User: The target is a cyclin from Giardia intestinalis, or possibly one domain of it, and the design is a 63-residue minibinder.

Target sequence: MAVDKNTLVAVHYILSDLLRIPINKKLFVRRIGQVAAAATCHENELILAIILLLRALQSNAHITEKNIYYQYFVAITLANSYLYDAQLSLSQWAQSCWVTVEPSKIFGAQLLFLSDVDWDLCVSEADYMEIALCIDLLCEVYA

Starting binder: MKKIEDMTAEELLAMIEEIEDALSKLKAILEANGGPGAAERTPIYQMIQRLLAEYRRGYAERN

This is the structural model for those sequences.
């Protein structure tokens, strides 16, 4: 099921507020929307990716206005690997990306991200529900 | 999203009730894991509190 535009706007709001980064809304929705459509992402991948990104930031990961799109993309790829047995290949992820990127560069970014989260992709039901509730609310606000 | 300035008092009140309900649910989860006061220390709870404050101000201006 394709991710709804309102869900992407809600994710943008959450990331902008919690990271304290001025993220361009139109650009975020376009780029992450492209990835989500091409990879057939679900809301739970987007939610897990938020949690992983916040965890990486707590470990002093360098996340900026310029690299936030790519960092969130990398987080989505890792969330997909955690959630599903039949995960997408690095080549498939490269094809979904809004920039031309070699699969080997995505792999390198994944390794750096994993180092930032101490190789722990486990997310508690409580942490997941915190974000899920916020997305549900923000989607209602934008309905 | 409809801007707060363009919303009627009835629309604002309905949104306030939705946000209050979401905060109550979120607080229950956070306190279950972190004890009393945990929600108020949590950045995402604080984010929703800021959203609620904006809607409450809008409602107050109409009344």
């Amino acid at each position: 099921m394709a991710v709804d535009k309102n869900t992407l706007v809600a994710v943008h709001y959450i990331l902008s507020d919690l990271l304290r980064i001025p993220i361009n809304k139109k650009l975020f929705v376009r780029r992450i929307g492209q990835v989500a459509a091409a990879a057939t992402c679900h809301e739970n991948e987007l939610i897990l990716a938020i949690i992983l990104l916040l965890r990486a930031l707590q470990s002093n990961a360098h996340i900026t206005e310029k690299n936030i799109y790519y960092q969130y993309f990398v987080a989505i790829t890792l969330a997909n690997s955690y959630l599903y047995d039949a995960q997408l290949s690095l080549s498939q992820w490269a094809q979904s990306c809004w920039v031309t990127v070699e699969p080997s560069k995505i792999f390198g970014a994944q390794l750096l991200f994993l180092s930032d989260v101490d190789w722990d992709l486990c997310v508690s039901e409580a942490d997941y529900m915190e974000i899920a509730l916020c997305i549900d609310l923000l989607c209602e606000v934008y309905a | 999203m409809k801007k707060i300035e363009d919303m009627t008092a009835e629309e604002l009140l309905a949104m306030i009730e939705e946000i209050e309900d979401a905060l109550s649910k979120l607080k229950a989860i956070l306190e279950a894991n972190g004890g009393p006061g945990a929600a108020e220390r949590t950045p995402i709870y604080q984010m929703i509190q800021r959203l609620l404050a904006e809607y409450r101000r809008g409602y107050a201006e109409r009344n």

Where does the binder sit?

Expert: Its two helices lie against a mostly helical site spanning target Y13 to R20 and A126 to A143. All structures and binding effects here come from computation, not laboratory measurement.

User: Does I48Q make the binder bind more tightly than the starting design?

Expert: No, predicted binding is far weaker. In helix 2, I48 rests against target C134 and L137; with glutamine, no reliable complex emerges. A polar amide probably suits this greasy patch poorly.

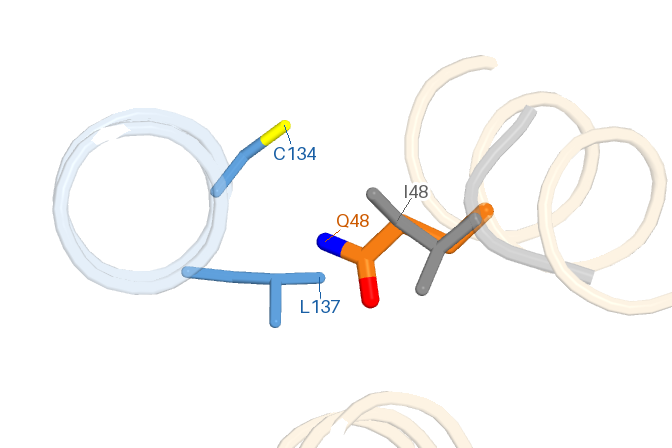
Binder I48Q near target C134 and L137, with the old side chain gray, the new one orange and target residues blue. Each close-up shows one of several predicted models, with close polar atoms joined by dashes; the text follows the consensus of the predictions, so the two can differ.

User: Does E18K weaken or strengthen the association?

Expert: It strengthens it in the prediction, giving the best design so far. In helix 1, E18 sits near the like charge of target E140. Lysine only brushes L137 and E140, so the gain likely comes from removing repulsion.

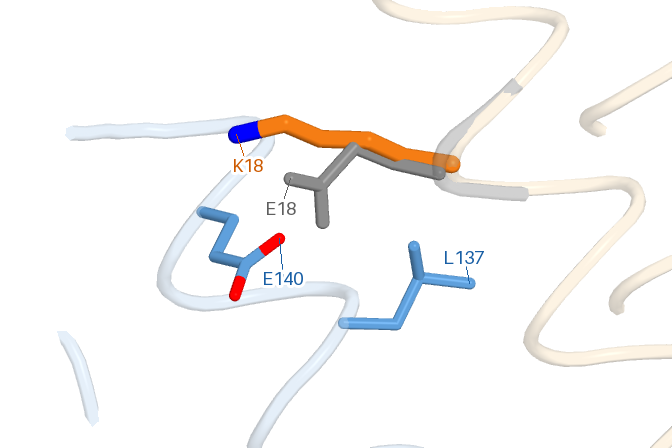
E18K beside target L137 and E140.

User: If I add I29W and L51I, does binding go down?

Expert: Yes, predicted binding drops sharply. Binder I29 meets target A126, while L51 grazes Y13, L137, L138 and V141. The variant has no dependable placement, and the blame cannot be divided between the mutations.

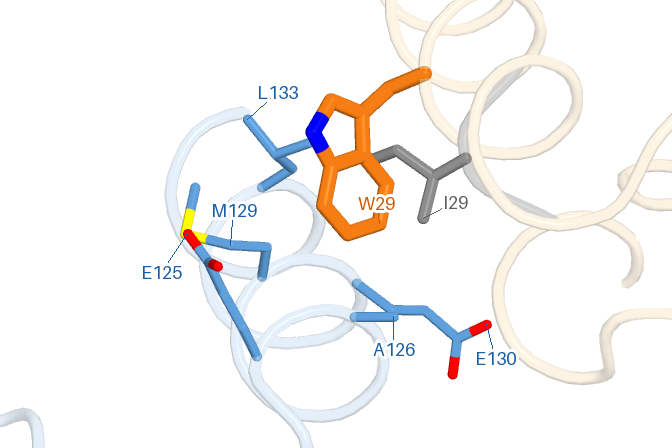
I29W with target A126, M129, E130 and L133.

User: Does M1G bind more tightly than the best design so far?

Expert: Yes, much more tightly by prediction, and it is carried forward. The terminal methionine leans on target Y142, whereas glycine makes a backbone-to-backbone hydrogen bond with it. Losing the side chain may let the main chain approach.

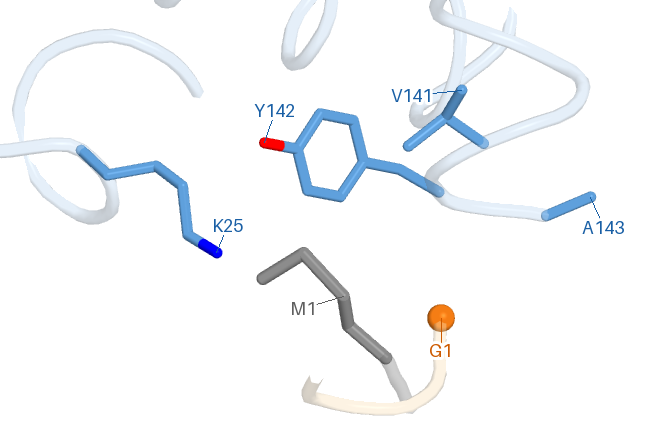
M1G near target V141, Y142 and A143.

User: Does N33A strengthen or weaken the association?

Expert: Neither, in the prediction, so it is not kept. Both side chains only skim target A126 from helix 1. Elsewhere, binder T42 gains a hydrogen bond to target E130, and I44 reaches target L18 and E130, without net benefit.

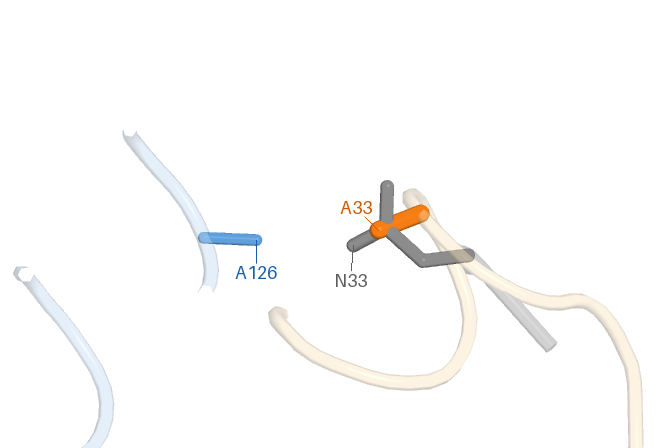
N33A beside target A126.

User: So if I introduce N33M instead, does binding go down?

Expert: Yes, computed binding falls steeply. Methionine makes fuller contact with target A126 than asparagine does, so the contacts leave this loss unexplained.

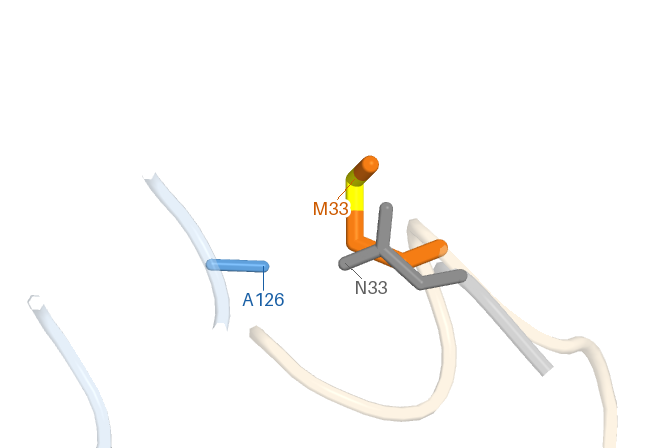
N33M beside target A126.

User: Do L26W and I29W together give tighter binding?

Expert: No, it is expected to be far weaker. Binder position 26 shifts from target E130 to L133, C134 and L137, while W29 presses on A126, M129 and E130, where isoleucine makes only light contact. Binder I19 slides from L137 to V141, suggesting that the bulky pair displaces helix 1.

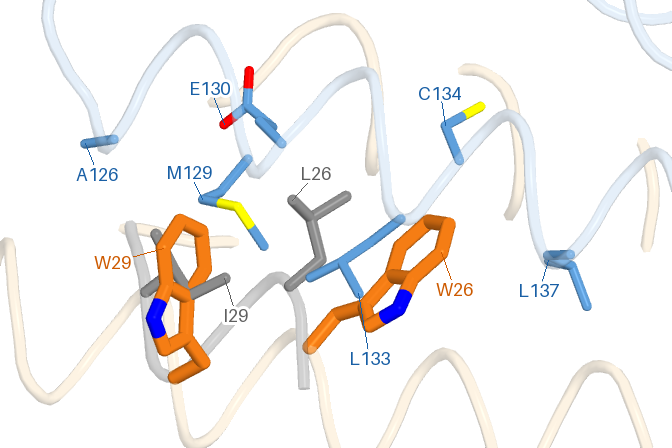
L26W and I29W among target A126, M129, E130, L133, C134 and L137.

User: Does Y55L weaken or strengthen the association?

Expert: It weakens it greatly in the prediction. In helix 2, Y55 covers target V141, while leucine holds no lasting contact. Binder I19 picks up V141, but apparently cannot replace the ring's reach.

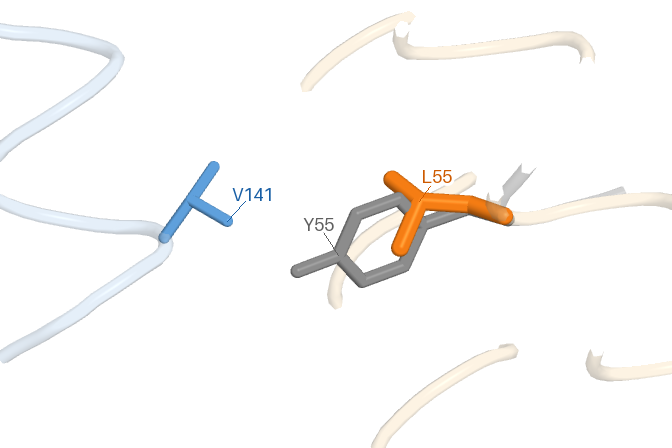
Y55L near target V141.

User: If I introduce L26F and R50E, does binding drop?

Expert: Yes, predicted binding drops heavily, leaving no credible arrangement. Binder L26 lies against target E130, and R50 forms a salt bridge with D17, though close to R20. Glutamate could repel D17 and phenylalanine could crowd helix 1, but neither effect is isolated.

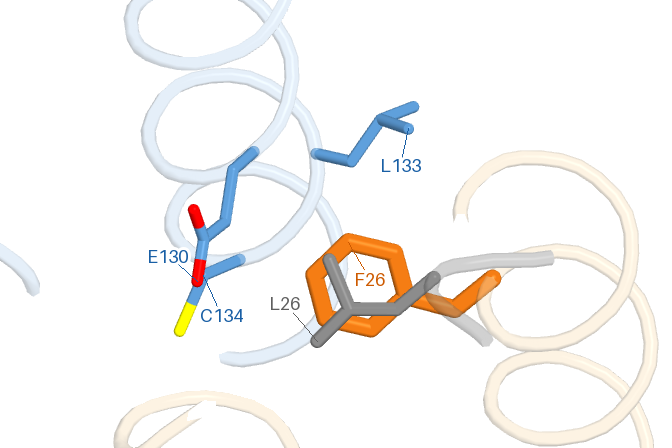
L26F with target E130, L133 and C134.

User: Does the I19V and L26M variant bind more tightly?

Expert: No, predicted binding is essentially unchanged, and neither is kept. Binder V19 retains isoleucine's contact with target L137, while M26 retains E130 and adds L133 and C134. Helix 1 also gains contact with A126 and M129. These conservative hydrophobic swaps seem tolerated together.

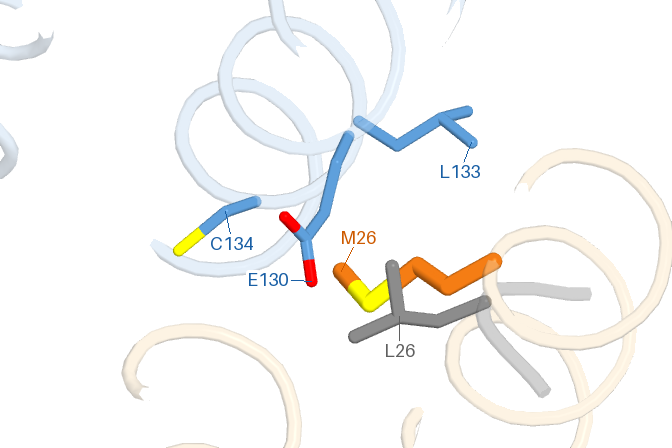
L26M with target E130, L133 and C134.

User: Does R50H strengthen or weaken the association?

Expert: It weakens it, as modelled. Histidine loses the salt bridge to target D17, and binder M47 loses touch with target L18. The bridge seems worth more than relief from the like charge of target R20.

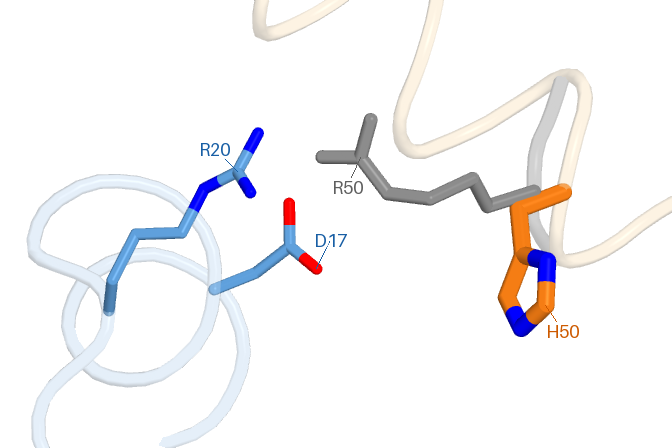
R50H near target D17 and R20.

User: If I introduce A22G, does binding go down?

Expert: Yes, it is predicted to drop. The methyl of binder A22 nestles against target L137, which glycine hardly reaches. Glycine may also loosen helix 1.

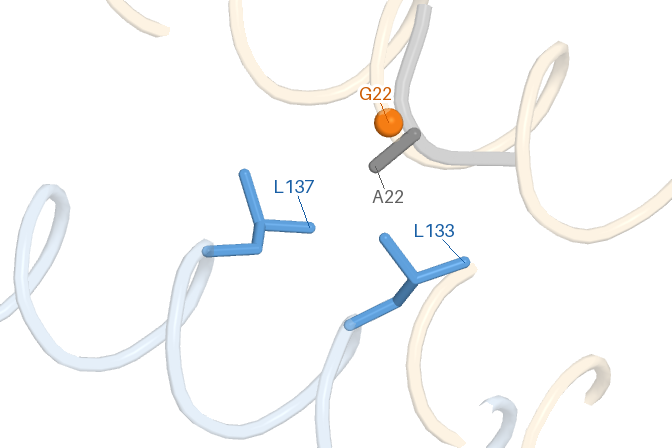
A22G beside target L133 and L137.

User: Does A22Q bind more tightly, then?

Expert: No, computed binding is much weaker. Glutamine still meets target L137, and binder N33 and I44 gain contacts, so lost contact is not the explanation. A long polar side chain may fit badly where a methyl suffices.

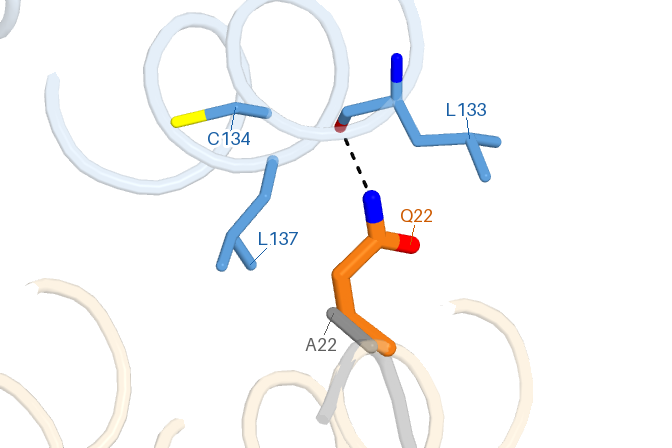
A22Q with target L133, C134 and L137.

User: Do I19S and L30A weaken or strengthen the association?

Expert: They weaken it greatly in the prediction. Both shorter side chains pull back, S19 from target L137 and A30 from E130, and binder A22 loses L137 too. New contacts at target E140 and L133 apparently cannot offset the lost nonpolar surface, though each mutation's share is unknown.

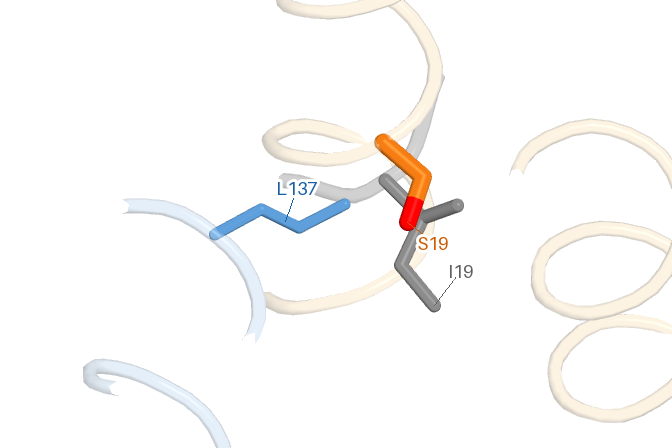
I19S beside target L137.

User: If I introduce K25M and L30M, does binding go down?

Expert: No, it holds steady by prediction, and the pair is left out. Binder M25 settles onto target L133, which lysine only skims, and M30 adds A126 to leucine's contact with E130. Extra contact along this side of helix 1 again brings no clear gain.

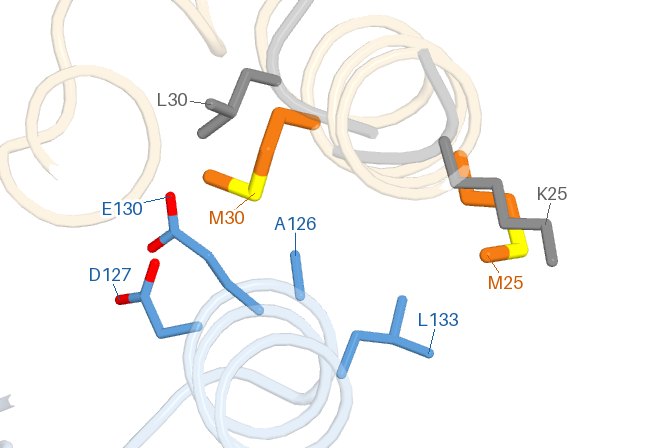
K25M and L30M with target A126, D127, E130 and L133.

User: Does K18E with Y55F give tighter binding?

Expert: No, predicted binding is far weaker. Binder F55 still covers target V141, while E18 restores the like charge near E140. The earlier E18K step makes repulsion a likely contributor, but losing the tyrosine hydroxyl may also matter.

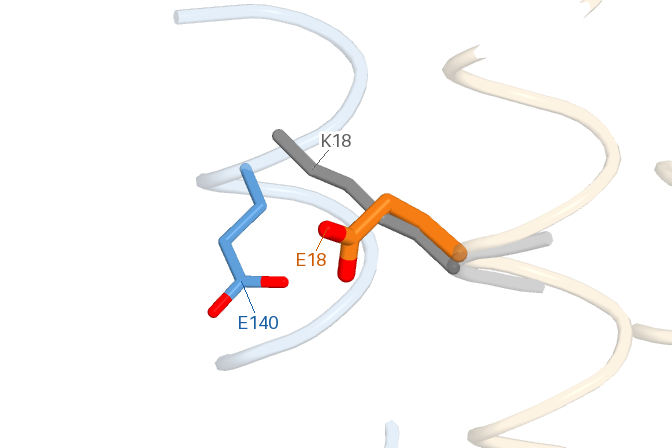
K18E beside target E140.

User: Do K18R and I29F strengthen or weaken the association?

Expert: They weaken it substantially, as computed. Binder R18 turns a glancing contact with target E140 into a salt bridge, and F29 presses on A126 and M129. Every variant with an aromatic at binder position 29 fares badly, hinting at crowding, but each carries a second mutation.

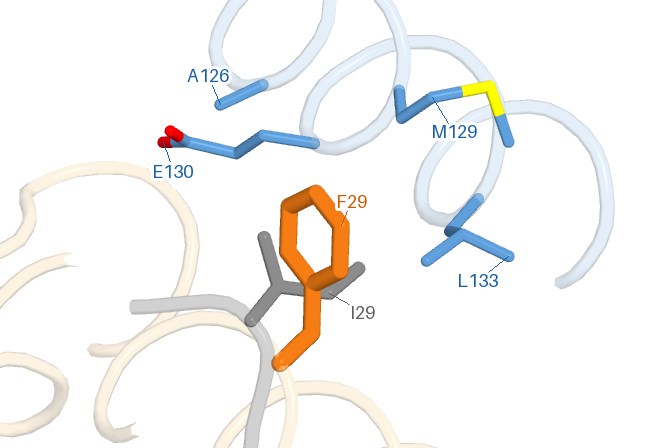
I29F with target A126, M129, E130 and L133.

User: If I introduce K27R and T42S, does binding go down?

Expert: No, predicted binding goes up, making this the best design so far. Binder position 27 has no persistent target contact either way. In the loop, S42 hydrogen bonds to target E130, which T42 does not in the preceding best design. Binder N33 also closes on A126, and I44 on target L18 and E130. The bond may help, but it also appears with threonine in steps that gain nothing, and neither mutation is tested alone.

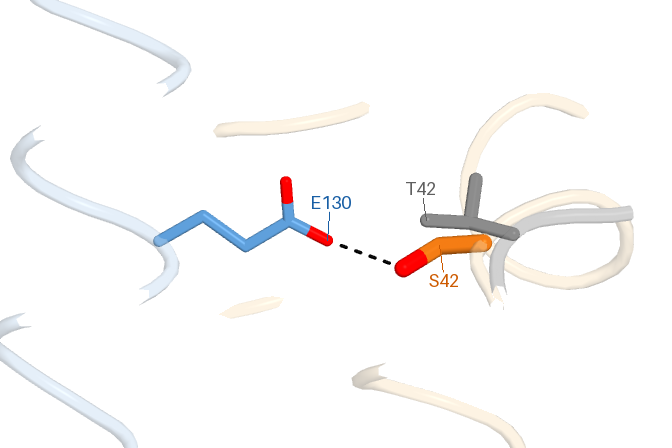
T42S beside target E130.

User: Does M47K bind more tightly?

Expert: No, predicted binding is far weaker, with no trustworthy complex. In helix 2, M47 lies against target Y13, I14 and D17. Lysine might seem a match for D17, but probably puts its charge against the hydrophobic neighbors.

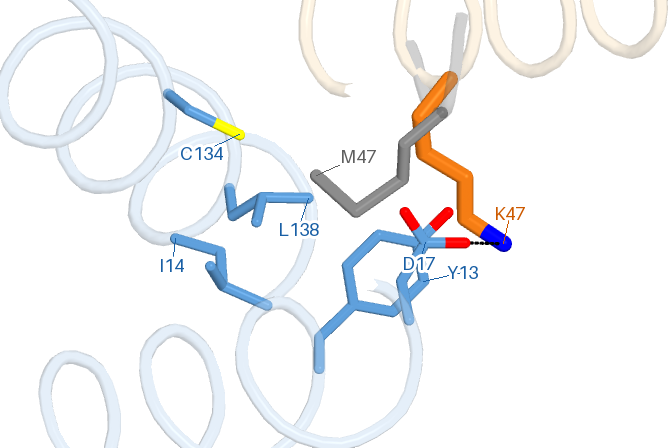
M47K among target Y13, I14, D17, C134 and L138.

User: Which design is best overall?

Expert: The one carrying M1G, E18K, K27R and T42S. It is predicted to bind far better than the start, with a confidently modelled interface in which binder K18 forms a salt bridge with target E140.

Final binder: GKKIEDMTAEELLAMIEKIEDALSKLRAILEANGGPGAAERSPIYQMIQRLLAEYRRGYAERN

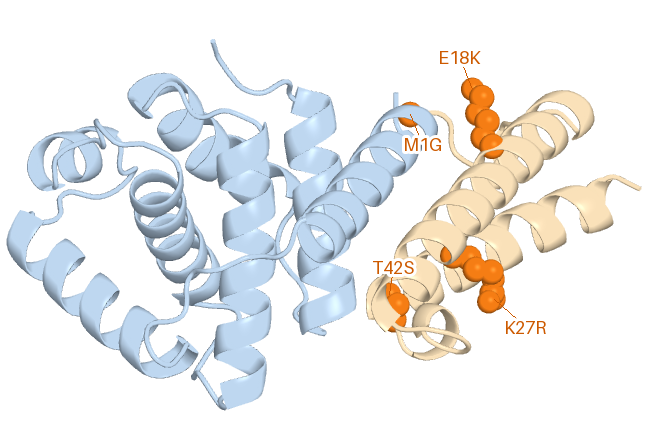
The final complex, with the target pale blue, the binder pale orange and side chains that differ from the start as orange spheres.

User: What does this target want from a binder?

Expert: The predictions favor a close-fitting hydrophobic core: binder M47 against target Y13 and I14, I48 against C134 and L137, a small alanine at 22 and a nonpolar residue at 19 against L137, and Y55 over V141. Medium aliphatic side chains suit binder positions 26, 29 and 30, facing target A126 and E130.

Around that core, they favor lysine at binder 18 near target E140, arginine at 50 for D17, and glycine at 1 for a backbone bond with Y142. S42 near target E130 is favored in combination with R27.

They disfavor polar or charged replacements at binder 22, 47 and 48, glycine at 22, an acid at 18, methionine at 33, histidine at 50 and leucine at 55. On evidence from paired mutations only, they also argue against aromatics at 26 and 29, and against shrinking 19 and 30 together.